Nanobody design against a DUF1918 domain-containing protein

The starting design is a 114-residue nanobody that rests its CDR2 and neighbouring framework against a loop-rich face of a DUF1918 domain-containing protein from Actinomycetota. All structures and binding effects here are computed, not measured.

Target sequence: MEIGTRVEVRNNFDHEWARGFEVIEVDMVSEEPAYRVKRTADGRPLPVWFTEDSIREERRGRGMWWV

Starting nanobody: QVQLQESGGGLVQAGGSLRLSCAASGSISSLNDAGWYRQAPGKQREFVAISLGGFIFYAGSVKGRFTISRDNAKNTVYLQMNSLEPEDTAVYYCNVYQGGTEYWGQGTQVTVSA

Structure prediction before any mutation:
Amino acid sequence: MEIGTRVEVRNNFDHEWARGFEVIEVDMVSEEPAYRVKRTADGRPLPVWFTEDSIREERRGRGMWWV
Amino acid sequence: QVQLQESGGGLVQAGGSLRLSCAASGSISSLNDAGWYRQAPGKQREFVAISLGGFIFYAGSVKGRFTISRDNAKNTVYLQMNSLEPEDTAVYYCNVYQGGTEYWGQGTQVTVSA
């Protein structure tokens, strides 16, 4: 996943996914990528680094998932 | 301007509980975006919990032991801390994000003895 990708993120409280975020930073220093995101509605960056199991591409954006 | 005041810190034995409060005053419109951070001596400030409307996330080290909540009628954010460990010793700060600005409290000391 690259910077600018629209994503959903999973909270670690009830493990539900939330929409409306965008990748702003990728950290490849460790053995797996970690991601920082911003909320698209107002651009607020979140103070959390998400691992790949807690972040996924938002499916509605390109119409390719209309199928 | 928003002013934040934490309270509820103190000395507690390991295994104990504390509830922190963060009272917001001034030009506050909502507590939809609030969080708790902590800083132990000699360490960088660490994320503890964040609430963004219905989205809640905890640091892995506190998940299952700490709970963030809020009371909008009182303009107050809470952090319930259970099963405290000596490693939880730190100054705890609340913050509120509003209008593109992060507001911070002065902090409250939490000390957990063995």

Numbering is sequential along each chain. The binder's Tyr37, Phe47 and Ile50 gather at target Pro47, while its Phe55 lies against target Val9, Asn11, Ala18 and Phe50. Binder residues 56 to 58 follow the target's Asn11 to Phe13 loop. The binder's Asp33 pairs with target Arg39 and Arg44, and its Tyr97 also meets Arg44. Each mutant is made from, and compared with, the best design so far, called the parent sequence.

1. Should p.Asp33Leu/p.Tyr58Trp be avoided? Yes, predicted binding drops. Leucine cannot keep CDR1's salt bridges to target Arg39 and Arg44, and tryptophan adds bulk where the tyrosine meets target Phe13. The mutant cannot be placed reliably, and neither change can be blamed alone.

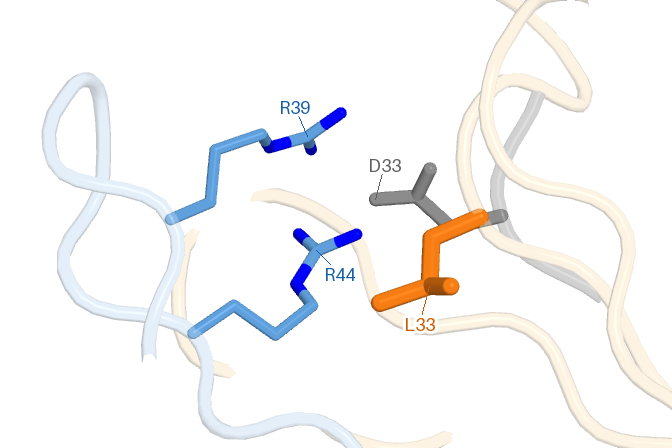
The p.Asp33Leu change, with the old side chain gray, the new one orange, and target Arg39 and Arg44 blue. The close-ups each come from a single predicted structure, whose polar contacts are dashed; the description keeps to bonds found in a majority of the models.

2. I need a binder at least as good as the parent sequence. Does p.Phe57Tyr/p.Tyr97Phe clear that bar? Yes, it is predicted to match it. Binder Tyr57 keeps the contacts with target Asn11, Asn12, Val48 and Phe50, while binder Phe97 stays on target Arg44 and adds Asp42. Ties are not carried forward.

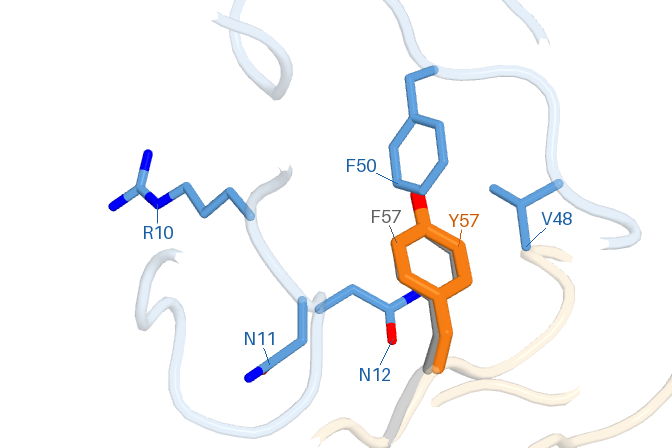
The p.Phe57Tyr change beside target Asn11, Asn12, Val48 and Phe50.

3. Would p.Ile56Asn hurt the binder's grip on the target? No, modelled binding holds steady. The isoleucine leans on target Phe13, whereas asparagine only grazes target Asn11, suggesting that this hydrophobic contact contributes little.

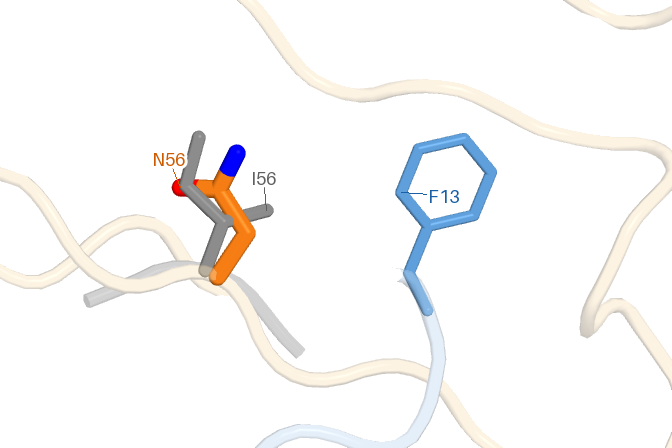
The p.Ile56Asn change beside target Phe13.

4. Should p.Phe57Gln be avoided? Not necessarily; it is predicted to be neutral. Glutamine gives up the ring's contacts with target Asn11 and Phe50 but hydrogen-bonds to the backbone of target Asn12. The polar contact may offset the lost packing.

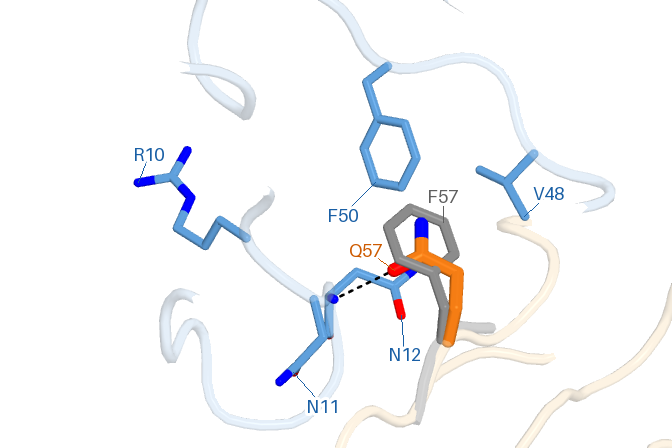
The p.Phe57Gln change among target Asn11, Asn12, Val48 and Phe50.

5. Is p.Tyr58His at least as good as the parent sequence? Yes, the two are level in predicted binding. Histidine still offers target Phe13 a flat ring, and the hydrogen bond to target Asn12 persists, since it comes from the binder's backbone.

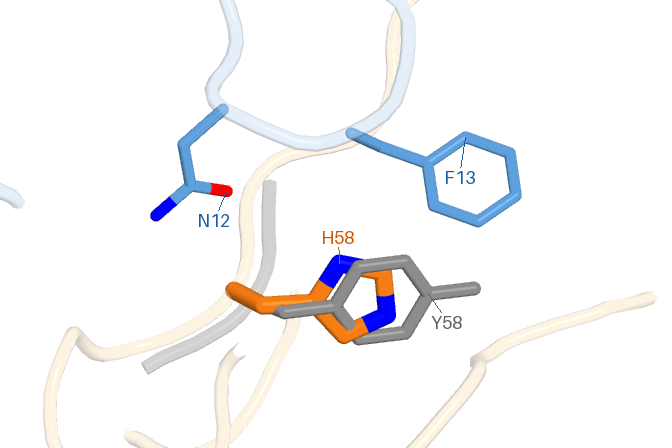
The p.Tyr58His change beside target Asn12 and Phe13.

6. Would p.Leu52Gly/p.Tyr58Met loosen the grip? No, binding is expected to hold. Glycine loses touch with target Leu46, and methionine with target Phe13. Other binder residues may compensate, as Phe55 now reaches that leucine and Thr67 that phenylalanine.

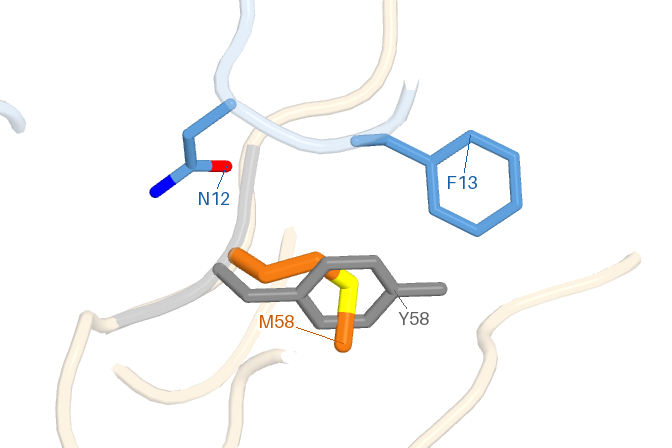
The p.Tyr58Met change beside target Asn12 and Phe13.

7. Should p.Asp33Gly/p.Asn95Asp be avoided? Not necessarily; computed binding is about the same. Glycine removes the salt bridges to target Arg39 and Arg44, but the new CDR3 aspartate pairs with Arg44, which the asparagine only brushes. The negative charge may simply serve from another position.

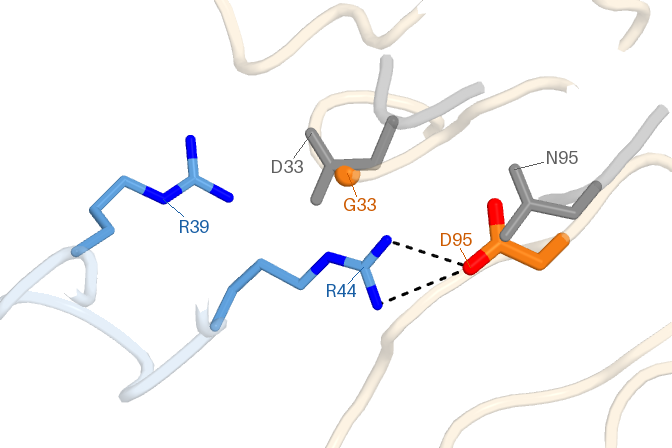
The p.Asp33Gly/p.Asn95Asp changes with target Arg39 and Arg44.

8. Does p.Phe55Tyr measure up to the parent sequence? Yes, it is a predicted match. The more polar ring keeps target Ala18 but loses Val9, Asn11 and Phe50. New contacts, from binder Phe57 to target Val9 and binder Leu52 to target Arg44, may cover the loss.

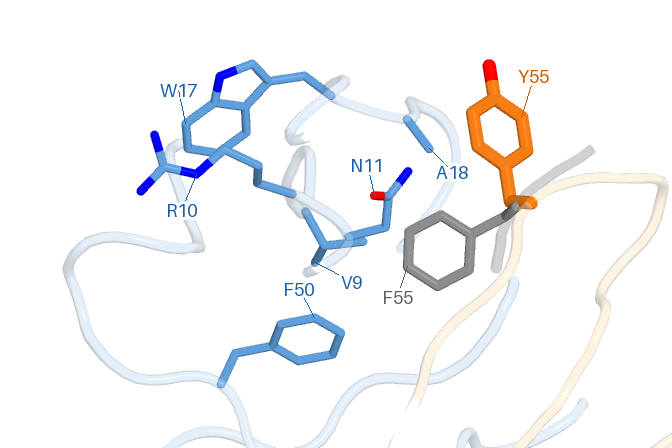
The p.Phe55Tyr change among target Val9, Asn11, Ala18 and Phe50.

9. Would p.Tyr97Leu hurt the binder's hold? No, predicted binding stays level. Leucine lies against target Arg44 as tyrosine does, so this CDR3 contact does not seem to require a ring.

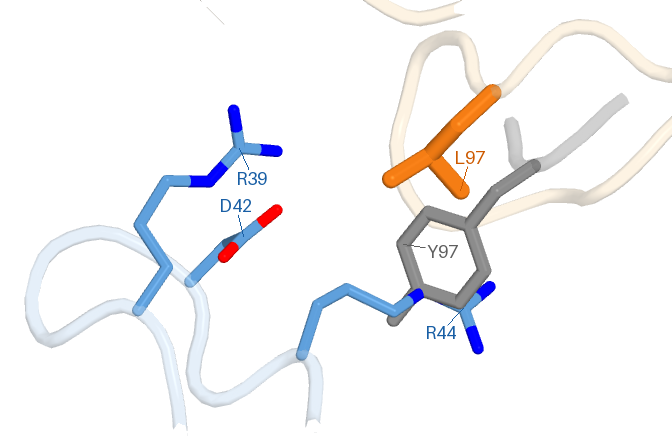
The p.Tyr97Leu change near target Arg39, Asp42 and Arg44.

10. Should p.Phe55Trp/p.Tyr97Trp be avoided? No, it greatly boosts predicted binding. Binder Trp55 keeps the phenylalanine's partners, adds target Arg10 and Leu46, and hydrogen-bonds to the backbone of target Glu16. Binder Trp97 extends from target Arg44 to Pro45. Tryptophan's broad ring and NH donor plausibly explain the gain, though the two contributions cannot be separated here. This mutant becomes the parent sequence.

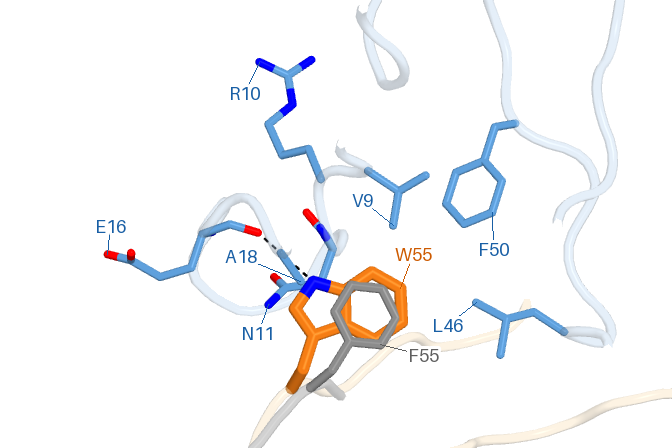
The p.Phe55Trp change among target Val9, Arg10, Asn11, Glu16, Ala18, Leu46 and Phe50.

11. I need a binder at least as good as this new parent sequence. Does p.Tyr58Lys clear that bar? No, its predicted binding falls far short. Lysine keeps both the backbone bond to target Asn12 and the contact with target Phe13, so the contacts do not explain the drop. A charge may be poorly accommodated beside that nonpolar ring.

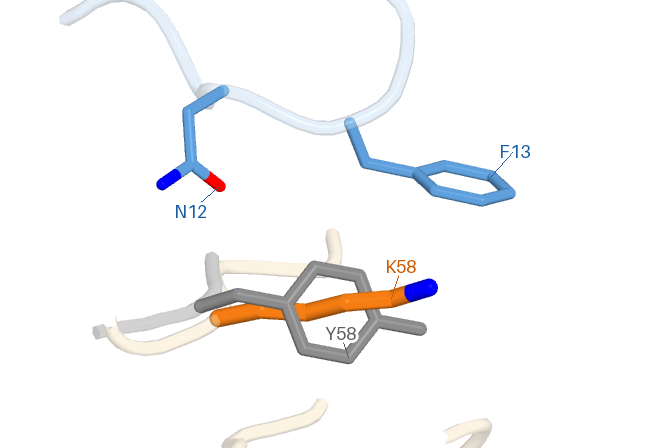
The p.Tyr58Lys change beside target Asn12 and Phe13.

12. Would p.Ile50Asp/p.Phe57Gln hurt the grip? Yes, it is predicted to weaken binding sharply, and no dependable bound structure emerges. The glutamine alone is neutral in the starting design, so suspicion falls on the aspartate, which replaces a hydrophobic contact on target Pro47 with a charge. That change is not tested alone, however.

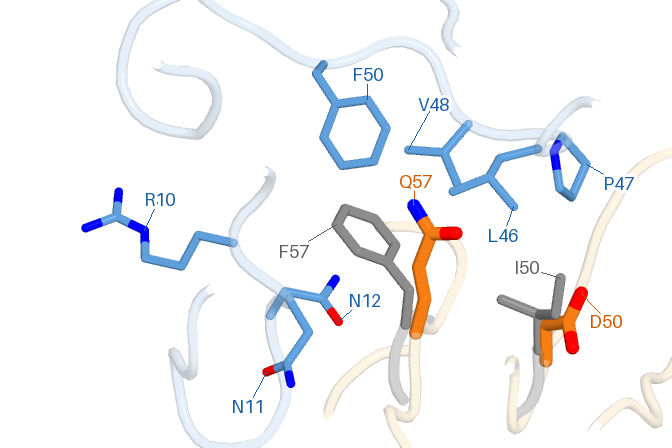
The p.Ile50Asp/p.Phe57Gln changes laid onto the earlier design's pose, near target Asn11, Asn12, Pro47 and Val48.

13. Should p.Ile50Thr/p.Tyr58Gln be avoided? Yes, modelled binding drops steeply. Threonine no longer holds target Pro47, and glutamine leaves target Phe13 while keeping the backbone bond to Asn12. Either lost hydrophobic contact, or both, could be responsible.

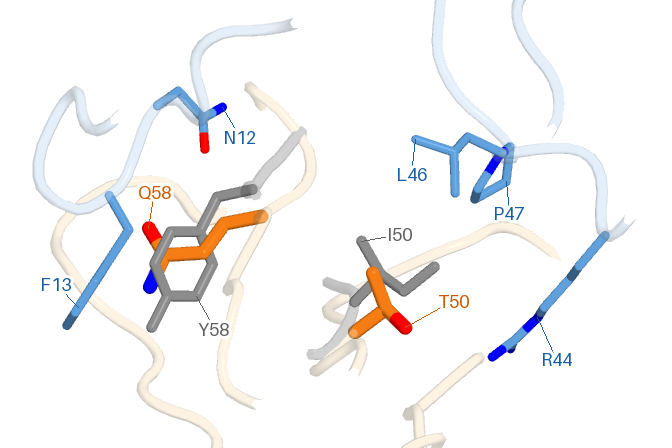
The p.Ile50Thr/p.Tyr58Gln changes with target Asn12, Phe13 and Pro47.

14. Does p.Phe57Thr clear the bar set by the parent sequence? Yes, and it surpasses it in predicted binding. Threonine gives up target Val48 and Phe50 but hydrogen-bonds to both the backbone and side chain of target Asn12, while the backbone of binder Ile56 gains a bond to target Asn11. A smaller residue may let CDR2 settle closer to this loop. The change is carried forward.

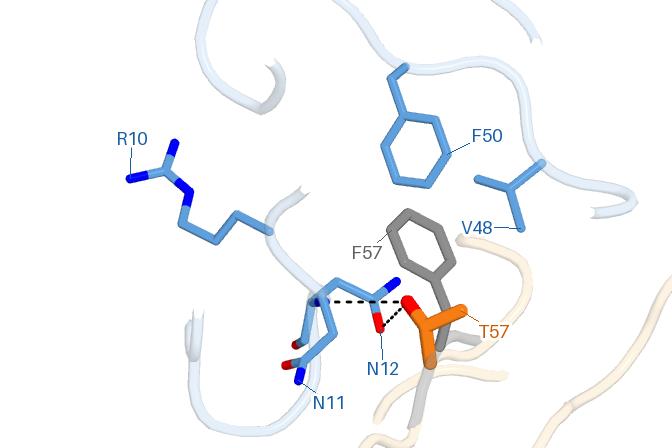
The p.Phe57Thr change among target Asn11, Asn12, Val48 and Phe50.

15. Would p.Glu102Phe hurt the binder's grip? No, it is predicted to improve it. The CDR3 glutamate has no lasting partner on the target, whereas phenylalanine lies against target Arg44 and Pro45. Binder Trp97 also spreads onto target Asp42 and Gly43. An aromatic face probably suits the arginine's flat end and the proline ring. This change joins the parent sequence.

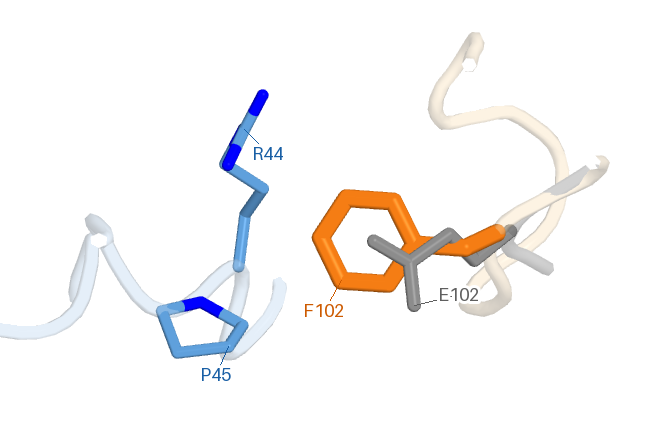
The p.Glu102Phe change beside target Arg44 and Pro45.

16. Should p.Thr57Leu be avoided? Not necessarily; the prediction is neutral. Leucine loses the hydrogen bonds to target Asn12, and binder Ile56 its bond to target Asn11, but the new side chain touches both asparagines and target Val48. Packing can apparently stand in for those bonds. Threonine stays.

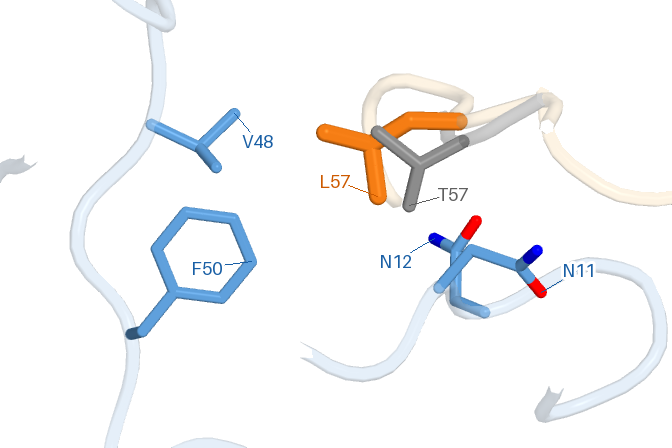
The p.Thr57Leu change among target Asn11, Asn12, Val48 and Phe50.

17. Is p.Tyr58Phe at least as good as the parent sequence? Yes, it matches it in computed binding. The ring on target Phe13 and the backbone bond to target Asn12 remain, although binder Lys63 loses its own bond to that asparagine. The hydroxyl appears dispensable.

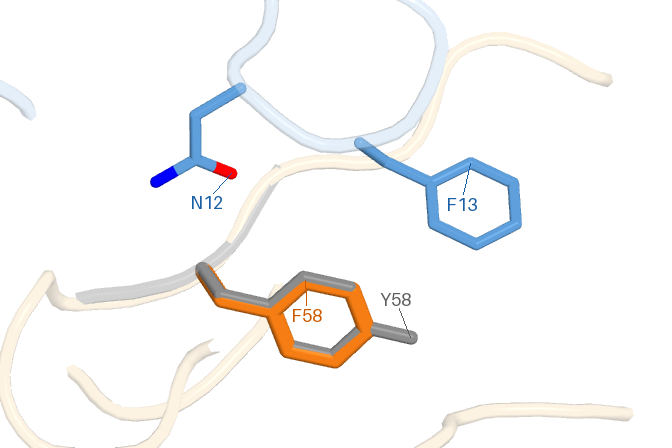
The p.Tyr58Phe change beside target Asn12 and Phe13.

18. Would p.Trp55Leu loosen the binder's hold? Yes, predicted binding is far weaker. Leucine retains target Val9, Asn11 and Ala18 but loses Arg10, Leu46, Phe50 and the bond to the Glu16 backbone. Being hydrophobic seems insufficient without the tryptophan's reach or its NH.

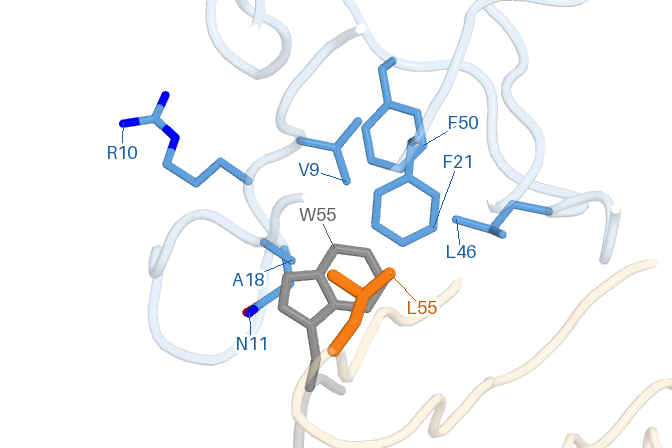
The p.Trp55Leu change among target Val9, Arg10, Asn11, Ala18, Leu46 and Phe50.

19. Should p.Trp55Tyr be avoided? Yes, computed binding falls a long way. Tyrosine reaches target Val9, Asn11, Ala18 and Phe50 but misses Arg10 and Leu46, and its hydroxyl does not replace the bond to target Glu16. This fits its earlier tie with phenylalanine: neither single ring appears to fill the site as tryptophan does.

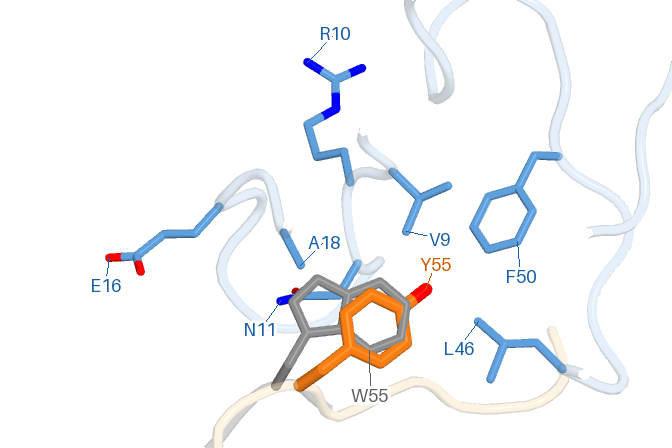
The p.Trp55Tyr change among target Val9, Arg10, Asn11, Glu16, Ala18, Leu46 and Phe50.

The best design overall carries p.Phe55Trp/p.Phe57Thr/p.Tyr97Trp/p.Glu102Phe. It is predicted to bind far better than the starting nanobody, and its interface is modelled with confidence.

Final sequence: QVQLQESGGGLVQAGGSLRLSCAASGSISSLNDAGWYRQAPGKQREFVAISLGGWITYAGSVKGRFTISRDNAKNTVYLQMNSLEPEDTAVYYCNVWQGGTFYWGQGTQVTVSA

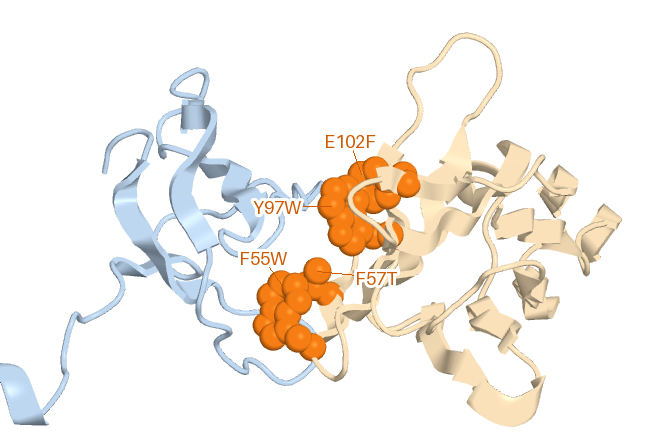
The final complex, with the target pale blue, the binder pale orange and the side chains that differ from the start as orange spheres.

The predictions most clearly favor tryptophan at binder position 55, spanning target Val9, Ala18, Leu46 and Phe50 and bonding to the Glu16 backbone. Beside it, binder position 57 does well with threonine or leucine, both smaller than phenylalanine. Binder position 58 bonds to target Asn12 through its backbone and suits a ring against target Phe13, whether tyrosine, phenylalanine or histidine, although methionine is tolerated in one pairing. In CDR3, the predictions favor phenylalanine at 102 over target Arg44 and Pro45, alongside a tryptophan at 97 whose separate benefit is untested.

They also favor keeping the binder's hydrophobic Tyr37, Phe47 and Ile50 around target Pro47, and an acidic residue near target Arg39 and Arg44, though the evidence there comes only from contacts and paired changes. What they disfavor in the binder is replacing Trp55 with leucine or tyrosine, putting lysine at 58 and, less certainly, making position 50 polar or charged.